Designing a nanobody against ribosome-binding factor A

This site poses a mixed chemical problem: greasy side chains on helices and strands lie among lysines, arginine and acidic residues, so a binder must cover the former while accommodating the charges. The target is ribosome-binding factor A from Bacteroidota, possibly a single domain of it. All structures and binding changes here are computed, and none has been observed experimentally.

Target sequence: MESRRQQKVASLLKDSMATYFMKKHGDFLGNRVLVSILSVSVTPDMGFARFYVSFLPDKEKQAMVDALNANVRKIRADIAKDLRHALRVIPVIEFYLDDSIAHASHMEELFKKLREEGEL

Starting nanobody: QVQLVESGGGLAKPGGSLRLSCVATGTRGFINGMGWYRQAPGKDRELVAEIFSNGTINYADSVKGRFTISRDDAKNAVYLQMSDLKSEDTAVYYCNIRKLYLIDGDILGVDYWGQGTRVTVSS

Numbering runs sequentially along each chain. Mutations are always in the nanobody, and each mutant is built from and compared with the best design so far.

1. Does binding get better or worse with phenylalanine 30 to glycine, leucine 100 to tyrosine and aspartate 106 to glutamate? Phe30 (CDR1) and Leu100 (CDR3) rest on target Met22, while Asp106 (CDR3) hydrogen-bonds to target His106. Prediction: Much worse, most likely. No reliable pose emerges. Disturbing the cover over Met22 is a plausible cause.

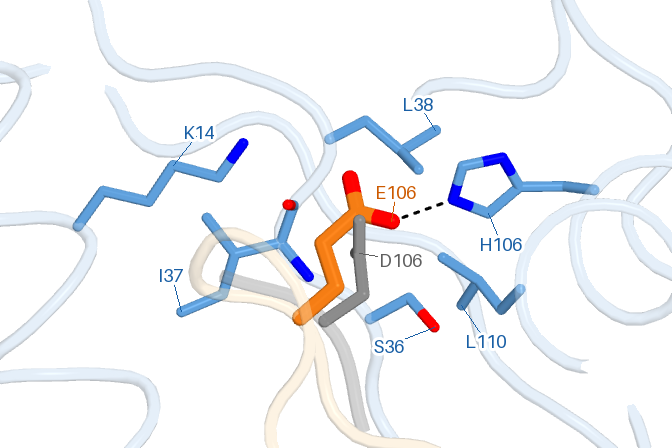
Aspartate 106 to glutamate near target His106 and Leu110, with the old side chain gray, the new one orange and target residues blue. Only one of the repeated predictions is pictured each time, with dashes for its possible hydrogen bonds; the text counts only contacts that most of the models share.

2. Do glycine 109 to valine and valine 110 to threonine improve, impair or maintain binding? In CDR3, Gly109 grazes target Leu34, and Val110 lies against target Phe111 and Leu120. Prediction: They likely impair it. Val109 reaches Leu34, but Thr110 only skims its hydrophobic neighbours, which may suit a hydroxyl poorly.

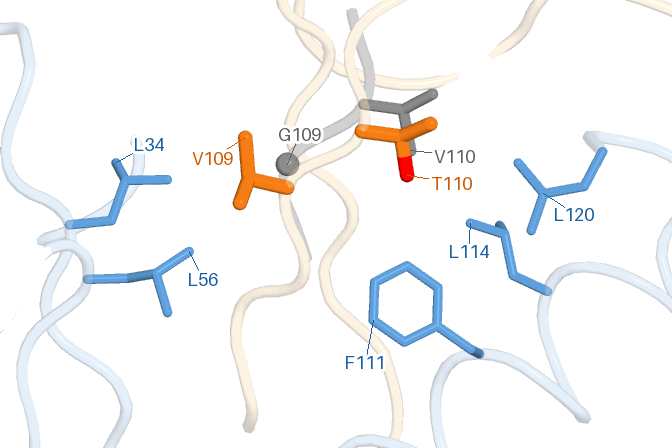
Glycine 109 to valine and valine 110 to threonine, with target Leu34, Phe111 and Leu120.

3. Does binding survive phenylalanine 30 to tyrosine and phenylalanine 52 to tyrosine intact? Phe30 covers target Met22 and Lys23; Phe52 (CDR2) covers target Asn31 and Arg32. Prediction: No, it weakens sharply. The model cannot place the binder with confidence, leaving open which added hydroxyl is responsible.

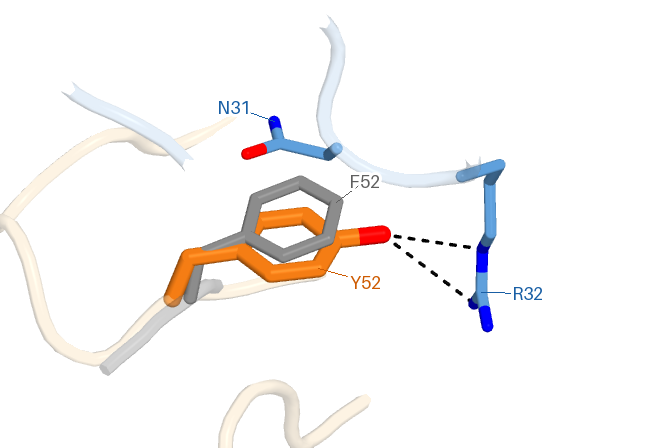
Phenylalanine 52 to tyrosine beside target Asn31 and Arg32.

4. Is binding better or worse with asparagine 32 to glutamine and tyrosine 101 to arginine? Asn32 (CDR1) brushes target His25 and Asn31. Tyr101 (CDR3) leans on target Leu114 and hydrogen-bonds to Glu119. Prediction: Far worse, most likely. There is no dependable pose. Arginine may be a poor substitute for a ring offering both a flat face and a hydroxyl.

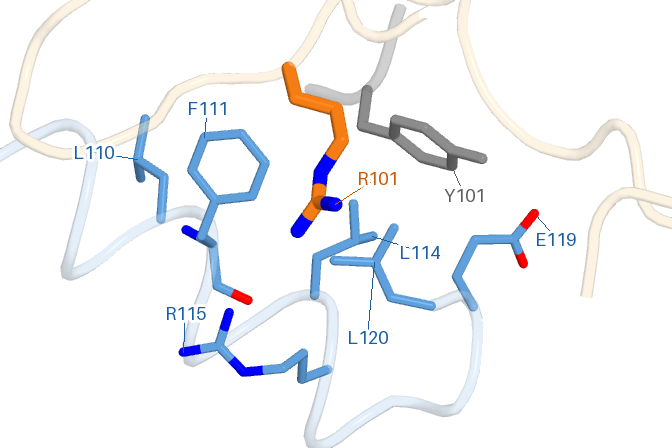
Tyrosine 101 to arginine, overlaid on the earlier pose, near target Leu114 and Glu119.

5. What do threonine 56 to glycine and leucine 108 to arginine do to binding? Thr56 (CDR2) just reaches target Asn31, while Leu108 (CDR3) nestles among target Leu110, Phe111 and Leu114. Prediction: They likely impair it severely. The pose becomes uncertain, perhaps because a long cation fits this greasy patch badly.

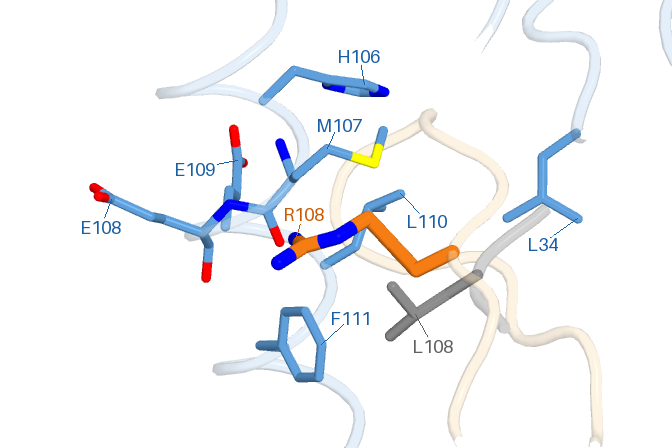
Leucine 108 to arginine, overlaid on the earlier pose, near target Leu110 and Phe111.

6. Does binding withstand phenylalanine 52 to glutamate, asparagine 96 to tryptophan and leucine 102 to histidine? Phe52 covers target Asn31 and Arg32; in CDR3, Asn96 grazes that arginine and Leu102 touches target Ala18. Prediction: No, it weakens greatly. No trustworthy pose remains. Two nonpolar contacts turn polar while a bulky ring arrives, and any of these could be responsible.

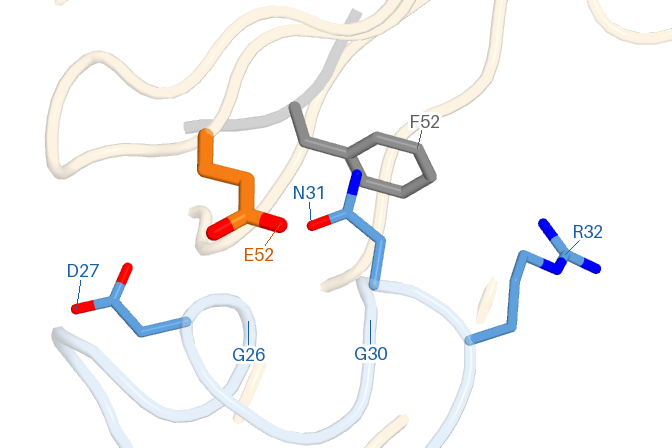
Phenylalanine 52 to glutamate near target Asn31 and Arg32.

7. Does binding get better or worse with phenylalanine 30 to tyrosine and arginine 98 to glutamine? Phe30 lies over target Met22 and Lys23, and Arg98 (CDR3) sits close to the like-charged target Arg32. Prediction: Better, most likely. Tyr30 keeps the same partners, neutral Gln98 presumably relieves repulsion, and binder Gly105 gains a backbone hydrogen bond with target Ile37. Both mutations carry forward. Tolerance of Tyr30 casts suspicion on Tyr52 in mutant 3.

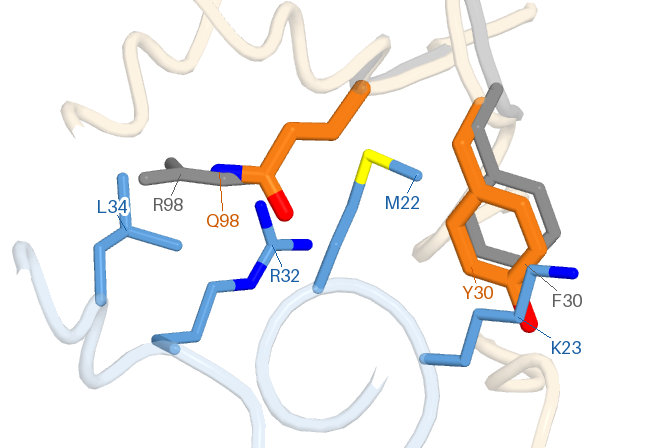
Phenylalanine 30 to tyrosine and arginine 98 to glutamine, with target Met22, Lys23 and Arg32.

8. Do aspartate 104 to serine and aspartate 106 to valine improve, impair or maintain binding? In CDR3, Asp104 now hydrogen-bonds through its backbone to target Lys14, and Asp106 contacts target His106 and Leu110. Prediction: They likely improve it. Ser104 keeps the backbone bond, while Val106 trades its hydrogen bond to His106 for contact with target Met107. Shedding acidic groups beside a nonpolar surface may help. Both are kept.

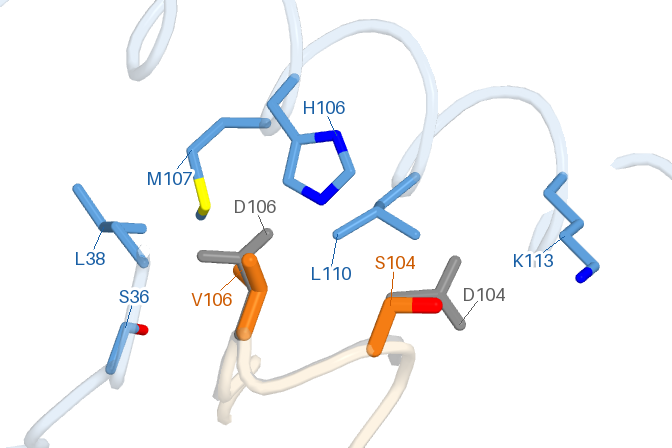
Aspartate 104 to serine and aspartate 106 to valine, with target His106, Met107 and Leu110.

9. Does binding survive tyrosine 30 to phenylalanine and valine 106 to arginine? Tyr30 covers target Met22 and Lys23; Val106 meets target His106, Met107 and Leu110. Prediction: Yes, essentially intact. Phe30 makes the same contacts. Arg106 reaches target Leu38 and hydrogen-bonds to His106, but approaches positive Lys14, so gains and costs may cancel. Neither mutation is adopted.

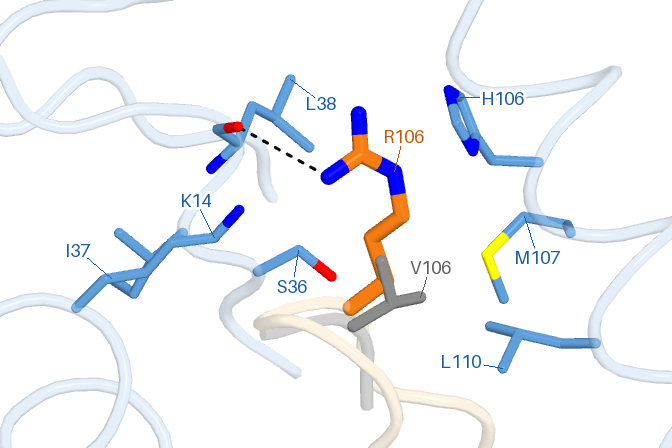
Valine 106 to arginine among target Lys14, Leu38, His106 and Leu110.

10. Is binding better or worse with tyrosine 30 to phenylalanine and serine 104 to alanine? Tyr30 rests on target Met22 and Lys23, and the Ser104 backbone bonds to target Lys14. Prediction: Most likely neither. The ring contacts persist, while Ala104 only brushes Lys14 and Ile37. Neither hydroxyl seems essential, and the design stays unchanged.

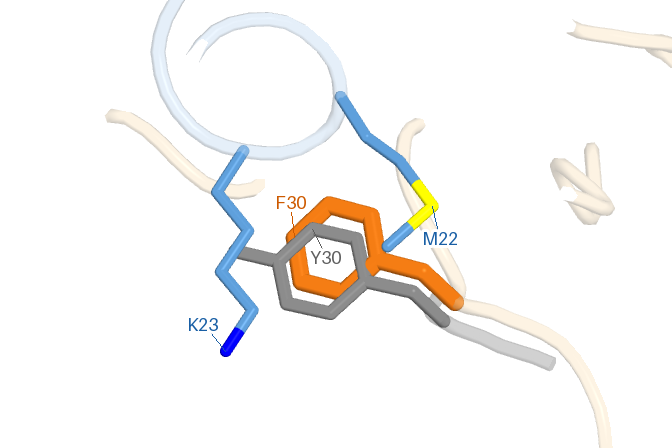
Tyrosine 30 to phenylalanine against target Met22 and Lys23.

11. How do phenylalanine 52 to aspartate, tyrosine 101 to lysine and isoleucine 107 to leucine affect binding? Phe52 covers target Asn31 and Arg32, Tyr101 meets target Leu114 and Glu119, and Ile107 (CDR3) fits against target Met22, Leu34 and Val35. Prediction: They likely impair it badly. The replacements lose Arg32, Leu114 and Val35, respectively. Lys101 forms a salt bridge with Glu119, which apparently cannot repay the lost packing.

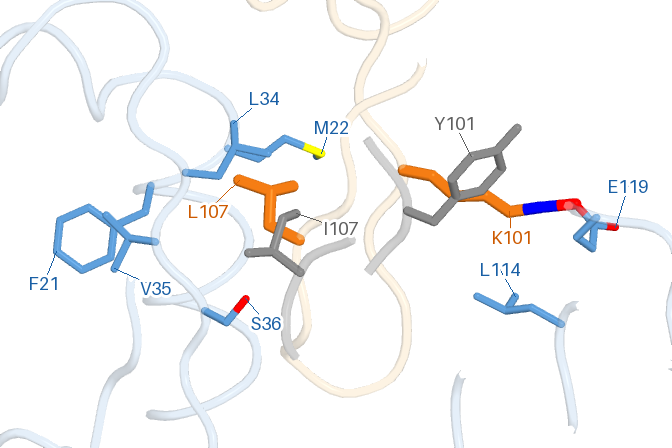
Tyrosine 101 to lysine and isoleucine 107 to leucine, with target Met22, Val35, Leu114 and Glu119.

12. Does binding hold up under leucine 100 to phenylalanine and leucine 108 to arginine? Leu100 touches target Met22 and Leu34, and Leu108 touches target Phe111. Prediction: No, it weakens greatly. Phe100 adds contact with target His25, and Arg108 pairs with target Glu108 but nears positive Arg115. Crowding or repulsion could be the cause.

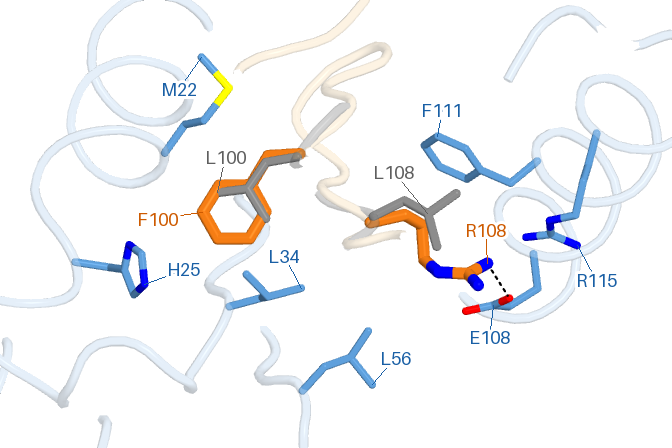
Leucine 100 to phenylalanine and leucine 108 to arginine, with target Met22, His25, Glu108 and Arg115.

13. Does binding get better or worse with serine 104 to arginine, valine 106 to threonine and leucine 108 to serine? The old residues engage target Lys14, the His106–Leu110 stretch and Phe111, respectively. Prediction: Most likely neither. Arg104 loses the backbone bond, Thr106 retains only Met107, and Ser108 still meets Phe111. Position 108 thus seems to accept a small polar group, so any trouble with arginine may reflect size or charge. None is kept.

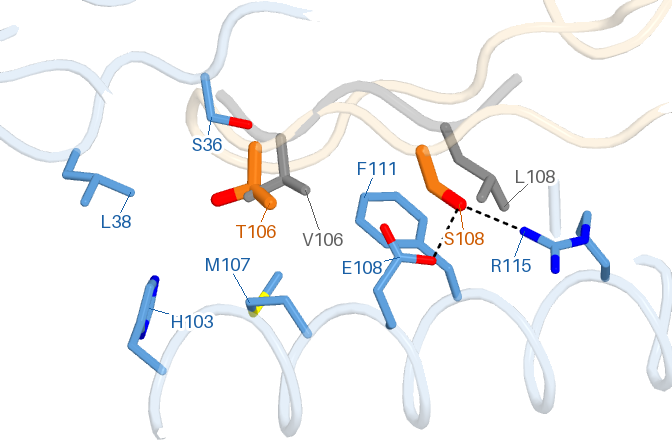
Valine 106 to threonine and leucine 108 to serine, with target Met107 and Phe111.

14. Do glutamine 98 to glutamate and serine 104 to threonine improve, impair or maintain binding? Gln98 skims target Arg32, and Ser104 bonds to target Lys14 through its backbone. Prediction: They likely maintain it. Thr104 preserves that bond, and Glu98 forms a salt bridge with Arg32, perhaps offset by the cost of shedding water. The best design so far stands.

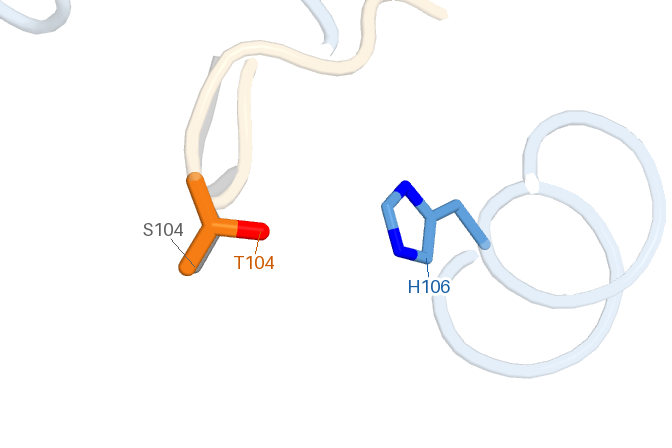
Serine 104 to threonine near target His106.

15. Does binding survive asparagine 32 to isoleucine and glycine 105 to alanine? Asn32 now hydrogen-bonds to the backbone of target Asn31, and Gly105 (CDR3) pairs with the backbone of target Ile37. Prediction: No, it weakens sharply. Ile32 touches target His25 but loses the hydrogen bond. Ala105 keeps its pairing and presses on target Lys14, which loses its bond to binder Ser104. Either change could be costly.

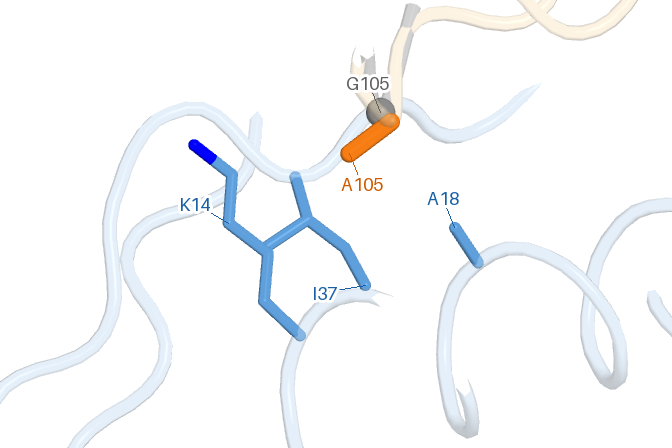
Glycine 105 to alanine beside target Lys14, Ala18 and Ile37.

16. Is binding better or worse with arginine 28 to serine, glycine 33 to alanine and serine 53 to glycine? Arg28 and Gly33 (CDR1) have no lasting target partner at this stage, and Ser53 (CDR2) grazes target Lys23. Prediction: Better, most likely. Only Ala33 touches the target, lightly at Arg32, and binder Asp111 loses its salt bridge to that arginine. The contacts do not explain the gain. All three carry forward.

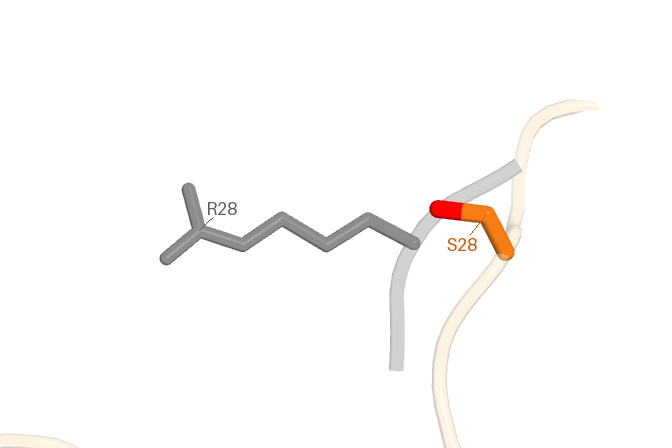
Arginine 28 to serine, with the old binder overlaid on the new pose and no target residue close enough to draw.

17. What do tyrosine 30 to phenylalanine and glutamine 98 to asparagine do to binding? Tyr30 covers target Met22 and Lys23, while Gln98 brushes target Arg32 and Leu34. Prediction: They likely impair it. Phe30 keeps its contacts and was tolerated in mutants 9 and 10, so suspicion falls on the shorter Asn98, which no longer reaches Leu34.

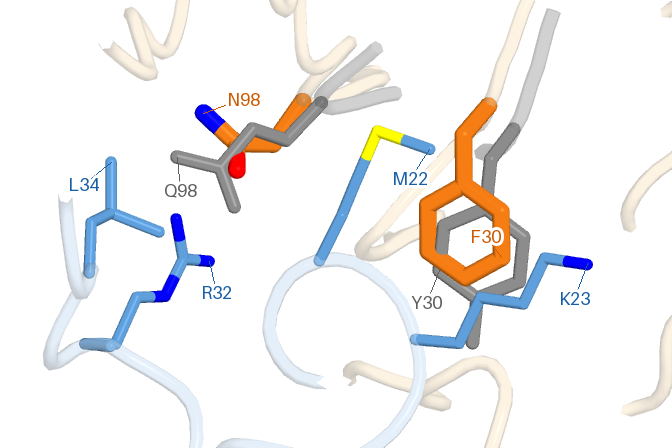
Tyrosine 30 to phenylalanine and glutamine 98 to asparagine, with target Met22, Lys23, Arg32 and Leu34.

18. Does binding survive leucine 102 to phenylalanine and isoleucine 103 to serine? In CDR3, Leu102 sits against target Ala18 and Met22, and Ile103 against target Leu110 and Leu114. Prediction: No, it weakens. Phe102 loses Met22, and Ser103 merely skims Leu110, probably leaving hydrophobic surface less well covered.

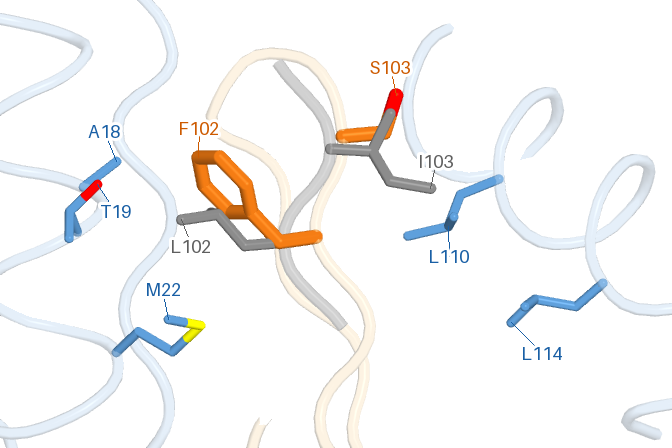
Leucine 102 to phenylalanine and isoleucine 103 to serine, with target Ala18, Met22, Leu110 and Leu114.

The best design overall is mutant 16, which also carries the mutations of mutants 7 and 8. It has a confidently modelled interface and is predicted to bind far better than the starting nanobody.

Final sequence: QVQLVESGGGLAKPGGSLRLSCVATGTSGYINAMGWYRQAPGKDRELVAEIFGNGTINYADSVKGRFTISRDDAKNAVYLQMSDLKSEDTAVYYCNIQKLYLISGVILGVDYWGQGTRVTVSS

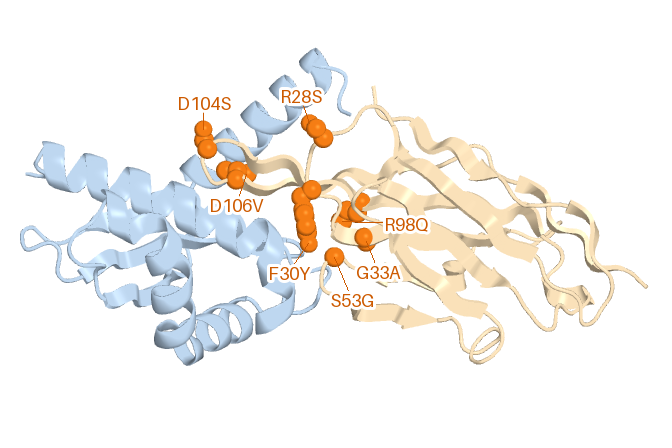
The final complex, with the target pale blue, the binder pale orange and side chains that differ from the start as orange spheres.

What does this target want from a binder? The predictions favor a largely hydrophobic CDR3. Binder Leu100, Leu102 and Ile107 surround target Met22, while Ile103, Val106, Leu108 and Val110 cover the surface from target Met107 to Leu120. Binder Tyr101 supplies a ring for target Leu114 and a hydrogen bond to Glu119, and the backbones of Gly105 and Ile107 bond to the target strand at Ile37 and Ser36.

Elsewhere, they favor an aromatic ring at binder position 30, Phe52 against target Asn31 and Arg32, Asn32 for hydrogen bonding, and glutamine or glutamate at 98. Binder positions 104 and 106 tolerate varied side chains, though the design fares better with both aspartates gone.

Since mutations came in groups, individual blame remains an inference. The predictions argue against arginine or asparagine at binder position 98, arginine at 108, replacing the rings at 52 and 101 with charges, and bulkier residues at 100 or 105. A new salt bridge is no guarantee of better predicted binding.